# Reshaping a minibinder for a CBS domain protein

The surface this binder covers is mostly helical, with hydrophobic side chains bordered by charged residues and a few loops. It belongs to a CBS domain-containing protein from Oceanospirillaceae, and the binder is a three-helix protein of 64 residues.

Target: MKVSDLMTPNVETVKMDTLLSDIWKIFKQHRFHHLPVVDEHNKLIGMISDRDVLYHISPRVESGNATVAEIEVLRKPAHQFMSRGPLTVYPNTSAARALRTIIEQSVSCLPVVDDEKNLLGILTWRDVIKFVLRRVEGGDASANEHDPSEGSVEPVQAGD

Starting binder: MKKIEKEFRKLERLYRKAFRKKKNEKVKRELERLALQFLIAYDNDDEEAMDEIIKRFLKFLRKL

The two are predicted to dock like this:
């Protein structure tokens, strides 16, 4: 199982000069929690999480009690608050190795890049769990099949 | 058809809560461990381990 087999391709991205207010709107409108930051050539240069946004935005902004300084934070461009040098994986990286990295490094996702840093997609533990649960397609708690299209194709020989 | 999407959305919601709140940290760690064990079993062609891990996934989801 390789990263390319599980990853989400064609992910939404932002540019380094995209404002915090626009990024906040994107996170409110969508269910994803991370936005890759890319340059004009689709090269990965950073990552922004919904937590990064919430850390910078005072609760008073939404309640209407924000100071001028707190409102001005909304005009900050992505490059001023993005995480630089994010951990990445290649499309041919083992999916198990990639998931272990997510767990051990306490990250929520891994951008997938080629040798030239072109962004190809994002891998999350959610992509892995979706794969696990699809093995039981059309079934109940009994997950006796490895292929959701066929229930009992061949017995598996014991071995590693 | 079995609605795997319903169980997946429940799992996704619980995972995000565990990432945000300490109370759900045990749920997050167990799901991550089971997912990793499943990928390892898949790479080793260990069908019995895969089936056991899936049973644990579904049992865990029902308790939530």
């Amino acid at each position: 199982m390789k990263v390319s087999d599980l990853m989400t391709p064609n992910v939404e991205t932002v540019k380094m000069d995209t404002l915090l207010s626009d990024i906040w709107k994107i996170f409110k409108q969508h269910r994803f929690h991370h936005l890759p930051v890319v340059d004009e050539h689709n090269k990965l240069i950073g990552m922004i999480s919904d937590r990064d946004v919430l850390y910078h935005i005072s609760p008073r902004v939404e309640s209407g009690n924000a100071t001028v300084a707190e409102i001005e934070v909304l005009r900050k461009p992505a490059h001023q608050f993005m995480s630089r040098g994010p951990l990445t994986v290649y499309p041919n990286t083992s999916a198990a190795r990639a998931l272990r990295t997510i767990i051990e490094q306490s990250v929520s996702c891994l951008p997938v890049v080629d040798d030239e840093k072109n962004l190809l997609g994002i891998l999350t533990w959610r992509d892995v769990i979706k794969f696990v649960l699809r093995r039981v397609e059309g079934g109940d708690a009994s997950a006796n099949e490895h292929d959701p299209s066929e229930g009992s194709v061949e017995p598996v020989q014991a071995g590693d | 058809m079995k609605k795997i999407e319903k169980e997946f959305r429940k799992l996704e919601r619980l995972y995000r809560k565990a990432f945000r709140k300490k109370k759900n940290e045990k749920v997050k760690r167990e799901l991550e461990r089971l997912a990793l064990q499943f990928l390892i079993a898949y790479d080793n062609d260990d069908e019995e381990a895969m089936d056991e891990i899936i049973k644990r996934f579904l049992k865990f989801l029902r308790k939530l």

Each variant is compared with the parent, the best design up to that point. All structures and binding effects here are computed and would need experimental confirmation.

## F38V and Y42W

The F38V/Y42W variant is predicted to bind far less tightly than the parent. In the binder's second helix, Phe38 lies against the target's Phe131, Val132 and Arg135, and Tyr42 against its Met1 and Phe131. The variant finds no reliable placement. Valine may leave a gap or tryptophan may crowd the site.

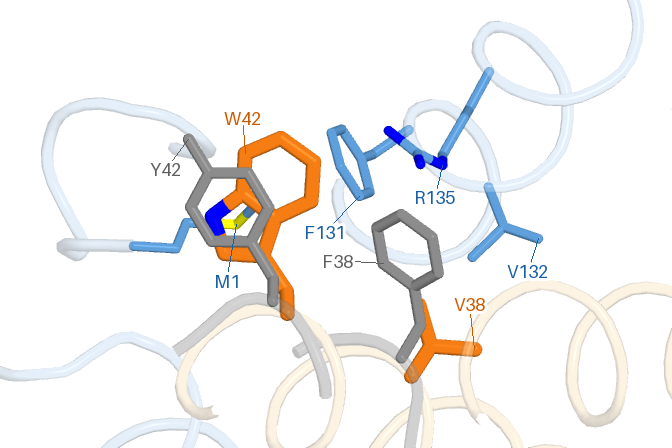
F38V and Y42W near target Met1, Phe131, Val132 and Arg135, with old side chains gray, new ones orange and target residues blue. The close-ups each come from a single predicted structure, whose polar contacts are dashed; the text follows the consensus of the predictions, so the two can differ.

## D51F and I54Y

D51F and I54Y make the binder's predicted grip weaker. In the third helix, Asp51 forms a salt bridge with target Arg135 and Ile54 leans on the same arginine. Phe51 only grazes target Asp140, while Tyr54 meets target Val132, Leu133 and Val136 as the binder moves. The added bulk apparently does not repay the lost charge pair.

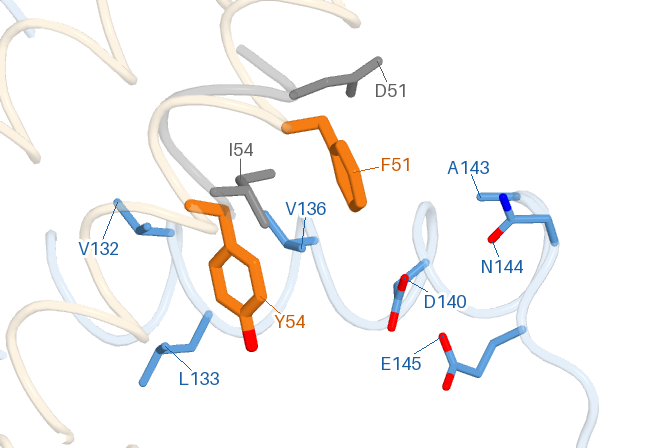
D51F and I54Y with target Val132, Leu133, Val136 and Asp140.

## I54L and F57T

The binder bearing I54L and F57T is expected to engage the target less tightly, and its position becomes uncertain. Threonine is small and polar, so it probably cannot cover target Ile129 and Val132 as Phe57 does. Leucine's different branching beside target Arg135 could also contribute.

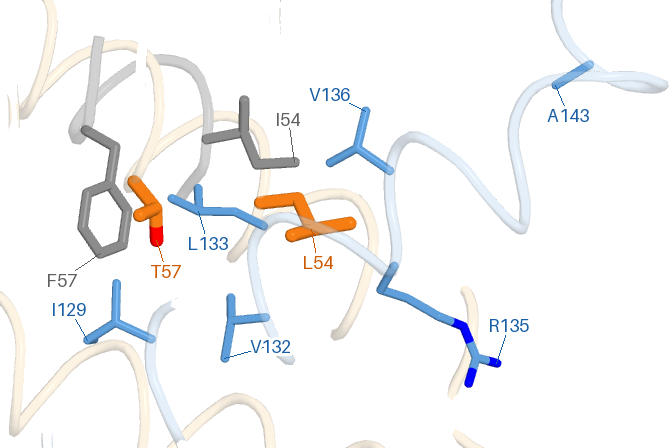
I54L and F57T among target Ile129, Val132, Leu133 and Arg135.

## R9E and R20K

The R9E/R20K variant may well bind as tightly as the parent, by prediction. In the first helix, Glu9 removes a positive charge near target Arg31 but finds no partner. Lys20 gives up a salt bridge with target Asp50 and sits by the similarly charged Arg51. These effects may cancel, and the parent stays.

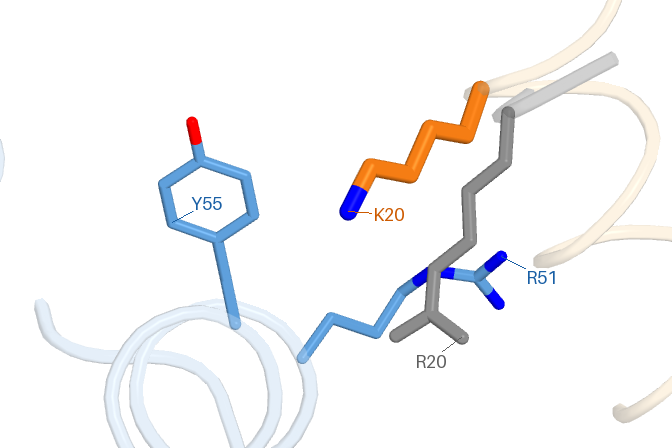
R20K beside target Arg51 and Tyr55, with the old binder laid onto the new pose.

## I4A and F38Y

I4A and F38Y improve predicted binding, and both are carried forward. Tyr38 keeps the ring against target Phe131, Val132 and Arg135. Ala4 retains target Glu137 but lets go of Leu133 and Arg134, and the binder resettles with its Phe57 reaching that leucine. The gain may come from this new seating.

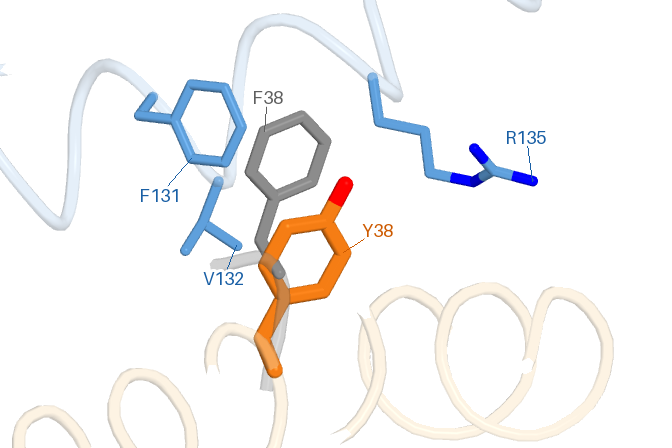
F38Y against target Phe131, Val132 and Arg135.

## K17R and R20K

The binder bearing K17R and R20K is modelled to hold the target about as tightly as the new parent. Both swaps preserve positive charge, and neither position now has a lasting contact, before or after replacement. Neither is kept.

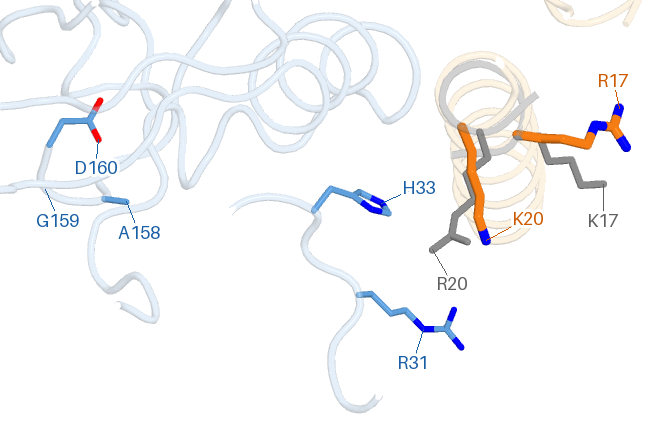
K17R and R20K with target Arg31 and His33.

## L31K and L39Y

The L31K/L39Y variant is predicted to bind far less tightly, with no dependable docking. In the parent, Leu31 touches target Trp125, and Leu39 nestles among target Ala95, Ala96, Leu99, Val128 and Phe131. Tyrosine may be too big for that hydrophobic pocket, while lysine brings charge to a nonpolar contact.

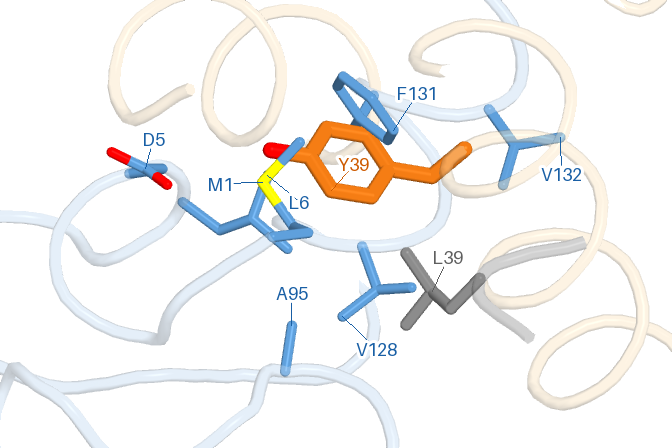
L39Y near target Ala95, Val128 and Phe131, with the variant laid onto the earlier design's pose.

## Y15P and L39I

Y15P and L39I weaken predicted binding. Pro15 loses the tyrosine's contacts with target Trp125 and Arg126, and proline tends to disrupt helices. Ile39 stays in the pocket but no longer reaches target Val128. A new salt bridge from binder Arg16 to target Asp50 does not rescue the variant.

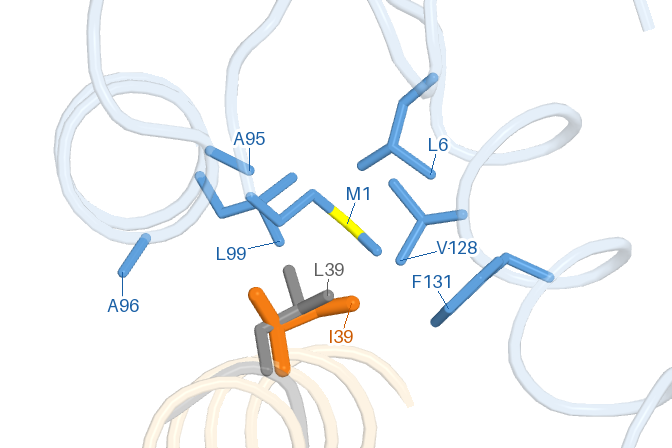
L39I among target Ala95, Ala96, Leu99, Val128 and Phe131.

## K3L and I54A

The binder bearing K3L and I54A is expected to engage the target more tightly, and becomes the parent. Leu3 reaches target Leu133, where lysine had no regular partner. Ala54 releases target Val132 and Val136 but stays against Arg135, and binder Leu58 also arrives at Leu133. Added hydrophobic contact, a roomier fit for the third helix, or both could account for the gain.

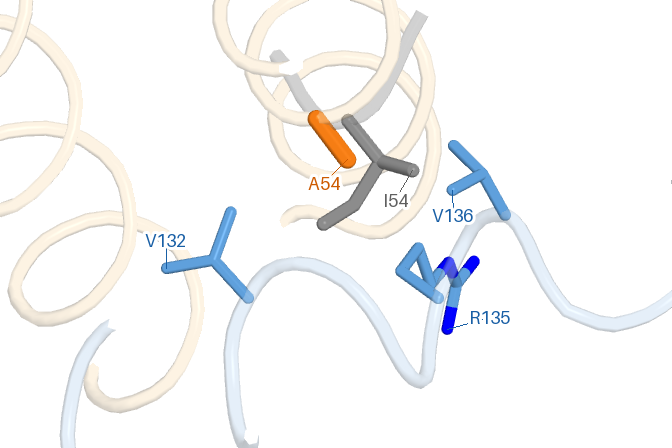
I54A beside target Val132, Arg135 and Val136, with the old binder laid onto the new pose.

## F8M and Y15A

The F8M/Y15A variant is predicted to bind about as tightly as the parent and is set aside. Position 8 moves from target Arg126 and Lys130 to Leu133 and Glu137. Ala15 keeps target Ile129 but loses Trp125. Binder Phe19 takes up contact with both, perhaps standing in for the missing tyrosine ring.

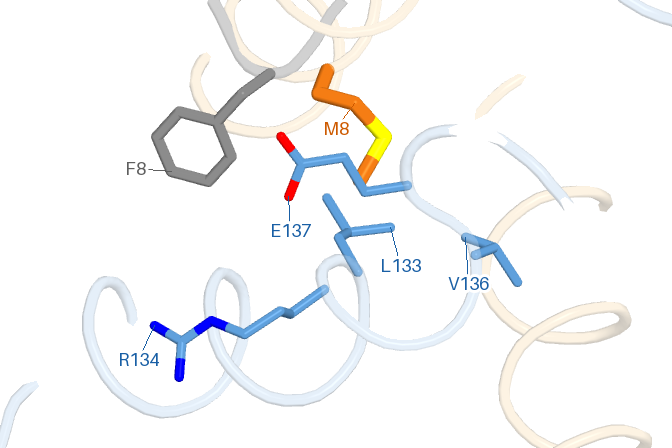
F8M near target Leu133 and Glu137, with the old binder laid onto the new pose.

## R16E and L36M

R16E and L36M make no real difference to computed binding, so the parent stands. Glu16 trades contact with target His33 for salt bridges to Arg31 and Arg126. Met36 adds target Ile103 to the leucine's Ala96, Leu99 and Arg100. Meanwhile binder Leu3 leaves target Leu133. Exposed salt bridges often yield little, since water already solvates the charges well.

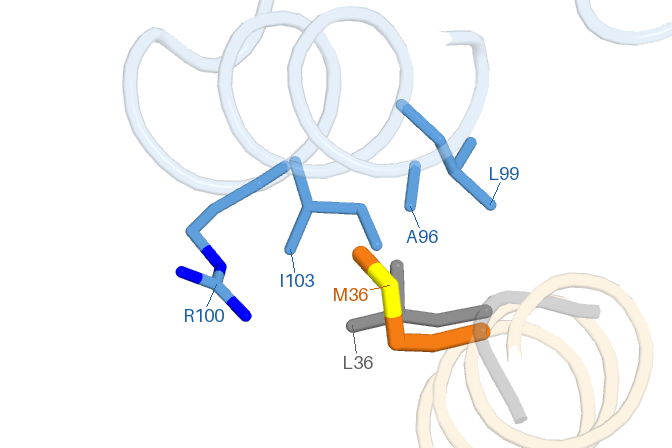
L36M with target Ala96, Leu99, Arg100 and Ile103.

## Y38F and M50Q

The binder bearing Y38F and M50Q is expected to match the parent, which is retained. Phe38 meets the same target residues as tyrosine, and Gln50 rests against target Arg135 as methionine does. This suggests that the ring at position 38 matters more than its hydroxyl.

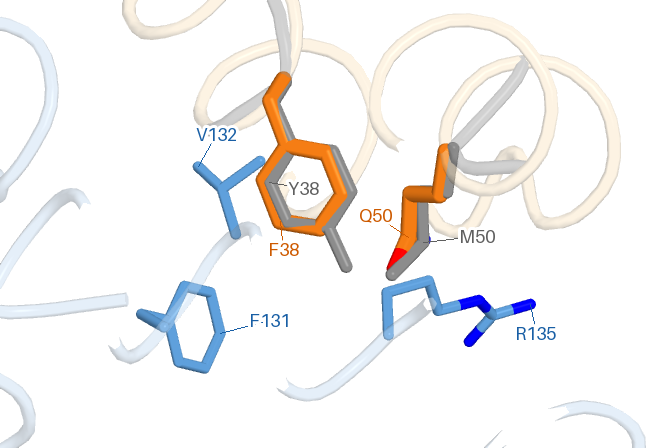
Y38F and M50Q near target Phe131, Val132 and Arg135, with the old binder laid onto the new pose.

## L3V and R16A

The L3V/R16A variant may well bind as tightly as the parent, according to the prediction, and is not adopted. Val3 exchanges contact with target Leu133 for backbone hydrogen bonds to Val136 and Gly138, while binder Leu61 reaches Leu133. Ala16 merely brushes target His33, so the arginine seems dispensable here.

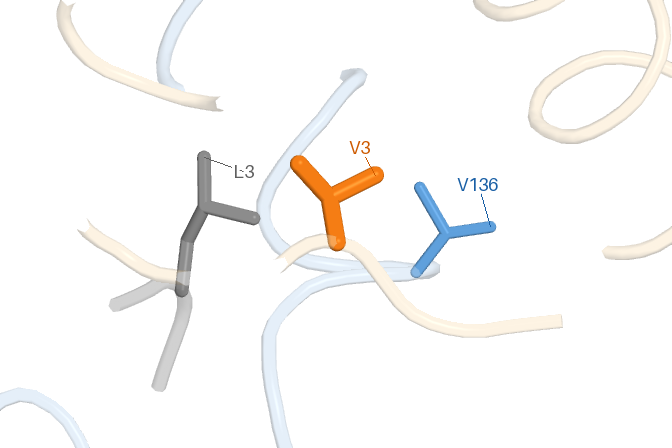
L3V beside target Val136, with the old binder laid onto the new pose.

## M1N and E7V

M1N and E7V lower predicted affinity. The binder's Met1 only skims target Arg134 and Glu137, and Asn1 loses that. Position 7 has no persistent contact either way. The binder shifts, but these contacts do not explain the decline.

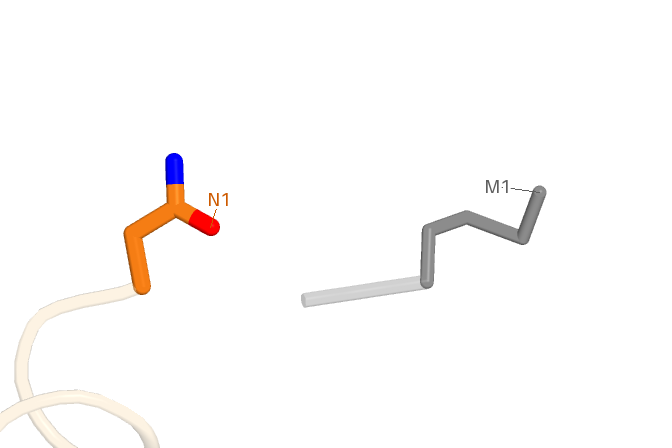
M1N, with the old binder laid onto the new pose and no target residue close enough to draw.

## Y38E and L39Y

The binder bearing Y38E and L39Y is predicted to engage the target far less tightly, and no convincing complex emerges. Glutamate could in principle pair with target Arg135, but it removes the ring covering Phe131 and Val132. Tyr39 may again overfill the pocket: both variants containing it fare very poorly, though neither tests it alone.

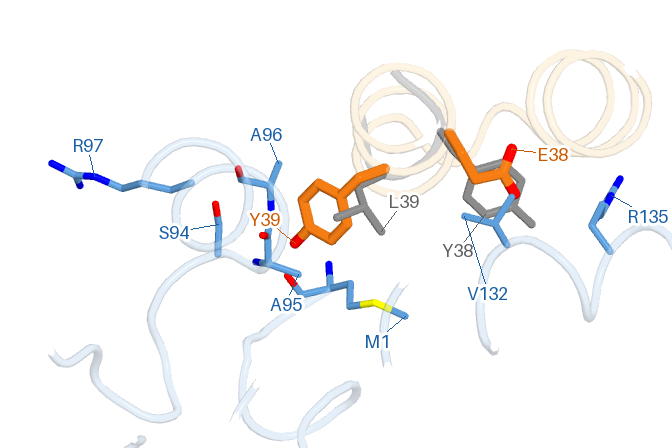
Y38E and L39Y near target Ala95, Ala96, Val132 and Arg135, with the variant laid onto the earlier design's pose.

## Y42M and K55Q

The Y42M/K55Q variant is expected to bind less tightly than the parent. Met42 keeps target Met1 and Phe131 and adds Arg135, while Gln55 loses a faint touch on target Val136. As the binder moves, its Tyr15 leaves target Ile129. A flexible chain may brace this site less well than a flat ring.

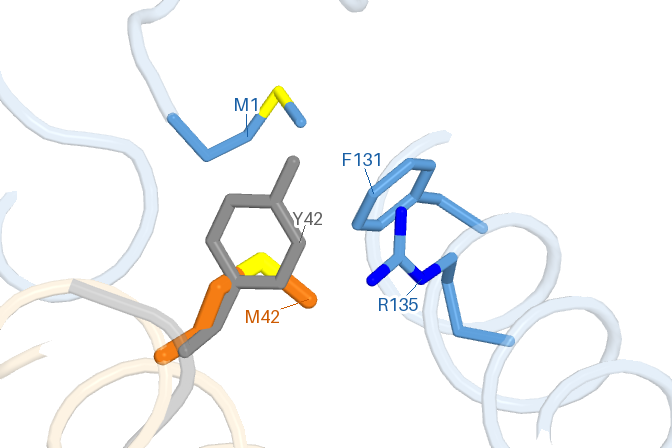
Y42M with target Met1, Phe131 and Arg135, with the old binder laid onto the new pose.

## I40E and F57Y

I40E and F57Y strengthen predicted binding, and both join the parent. Ile40 scarcely reaches target Ala96 and Arg100, and Glu40 has no stable contact, although its charge may suit the nearby arginine. Tyr57 keeps target Ile129 and Val132 but leaves Leu133, and binder Phe19 gains target Ser108. The contacts offer no clear cause for the improvement.

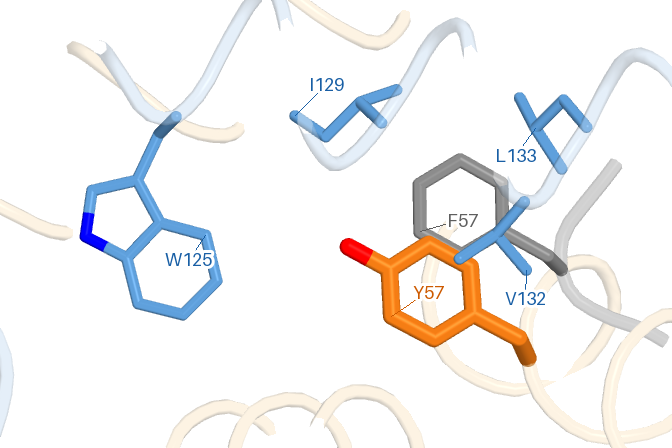
F57Y among target Trp125, Ile129, Val132 and Leu133.

## E12M and R62E

The binder bearing E12M and R62E is modelled to hold the target far less tightly. Met12 still touches target Arg126 and adds Ile129, but cannot form the glutamate's salt bridge to that arginine. Position 62 stays clear of the target, so the lost bridge is the likelier cause, although the distant charge reversal could contribute.

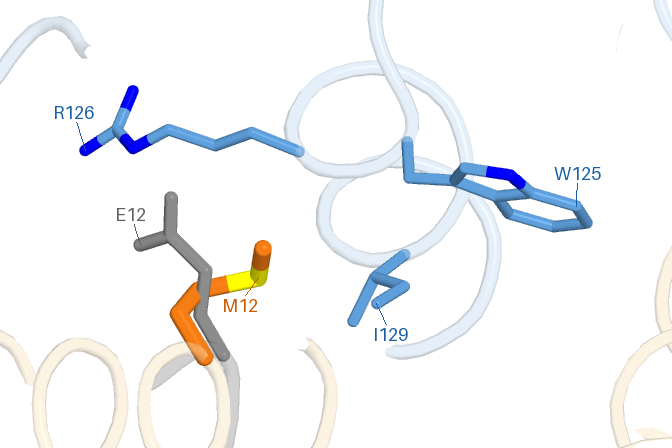
E12M beside target Trp125, Arg126 and Ile129.

## Y15M and L39I

The Y15M/L39I variant is predicted to bind less tightly than the parent. Met15 keeps target Ile129 but loses Trp125, and Ile39 loses target Phe131. Since an earlier variant tolerates alanine at position 15 and both Ile39 variants decline, the shape of isoleucine is the stronger suspect.

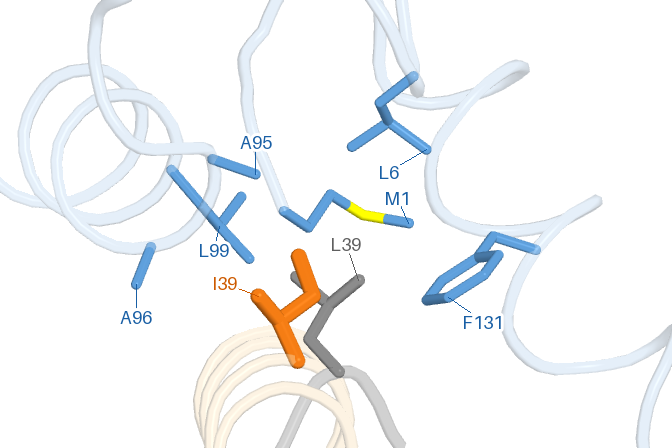
L39I among target Ala95, Ala96, Leu99 and Phe131.

## The resulting binder

The best design carries K3L, I4A, F38Y, I40E, I54A and F57Y. It is predicted to bind far better than the start, with a confidently modelled interface.

Final binder: MKLAEKEFRKLERLYRKAFRKKKNEKVKRELERLALQYLEAYDNDDEEAMDEIAKRYLKFLRKL

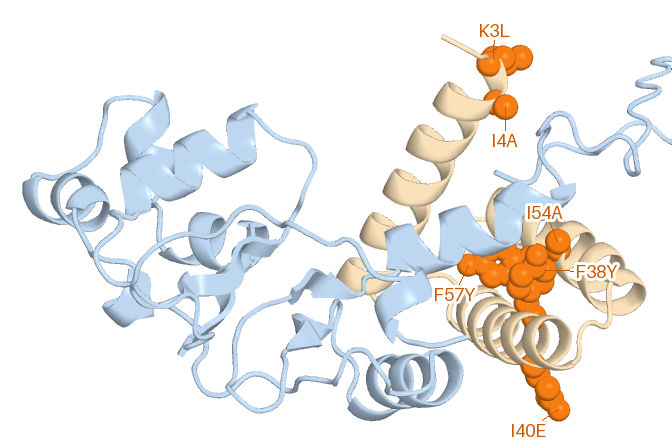
The final complex, with the target pale blue, the binder pale orange and side chains that differ from the start as orange spheres.

## What this target wants

The predictions favor a hydrophobic center on the binder's second helix: leucine at 39 in the target's Ala95, Ala96, Leu99 and Phe131 pocket, phenylalanine or tyrosine at 38, and tyrosine at 42. On the third helix, they favor an aromatic ring at 57 over target Ile129 and Val132, with small alanine at 54. Around this center, they favor keeping binder Glu12 paired with target Arg126, and binder Glu47 and Asp51 with target Arg135. Binder positions 9, 16, 17, 20 and 50 appear more forgiving.

Because the replacements come in pairs, individual effects remain inferences. With that caution, the predictions argue against tyrosine or isoleucine at 39, losing the ring at 38 or 57, proline within the first helix, and trading the acids at 12 or 51 for hydrophobic side chains.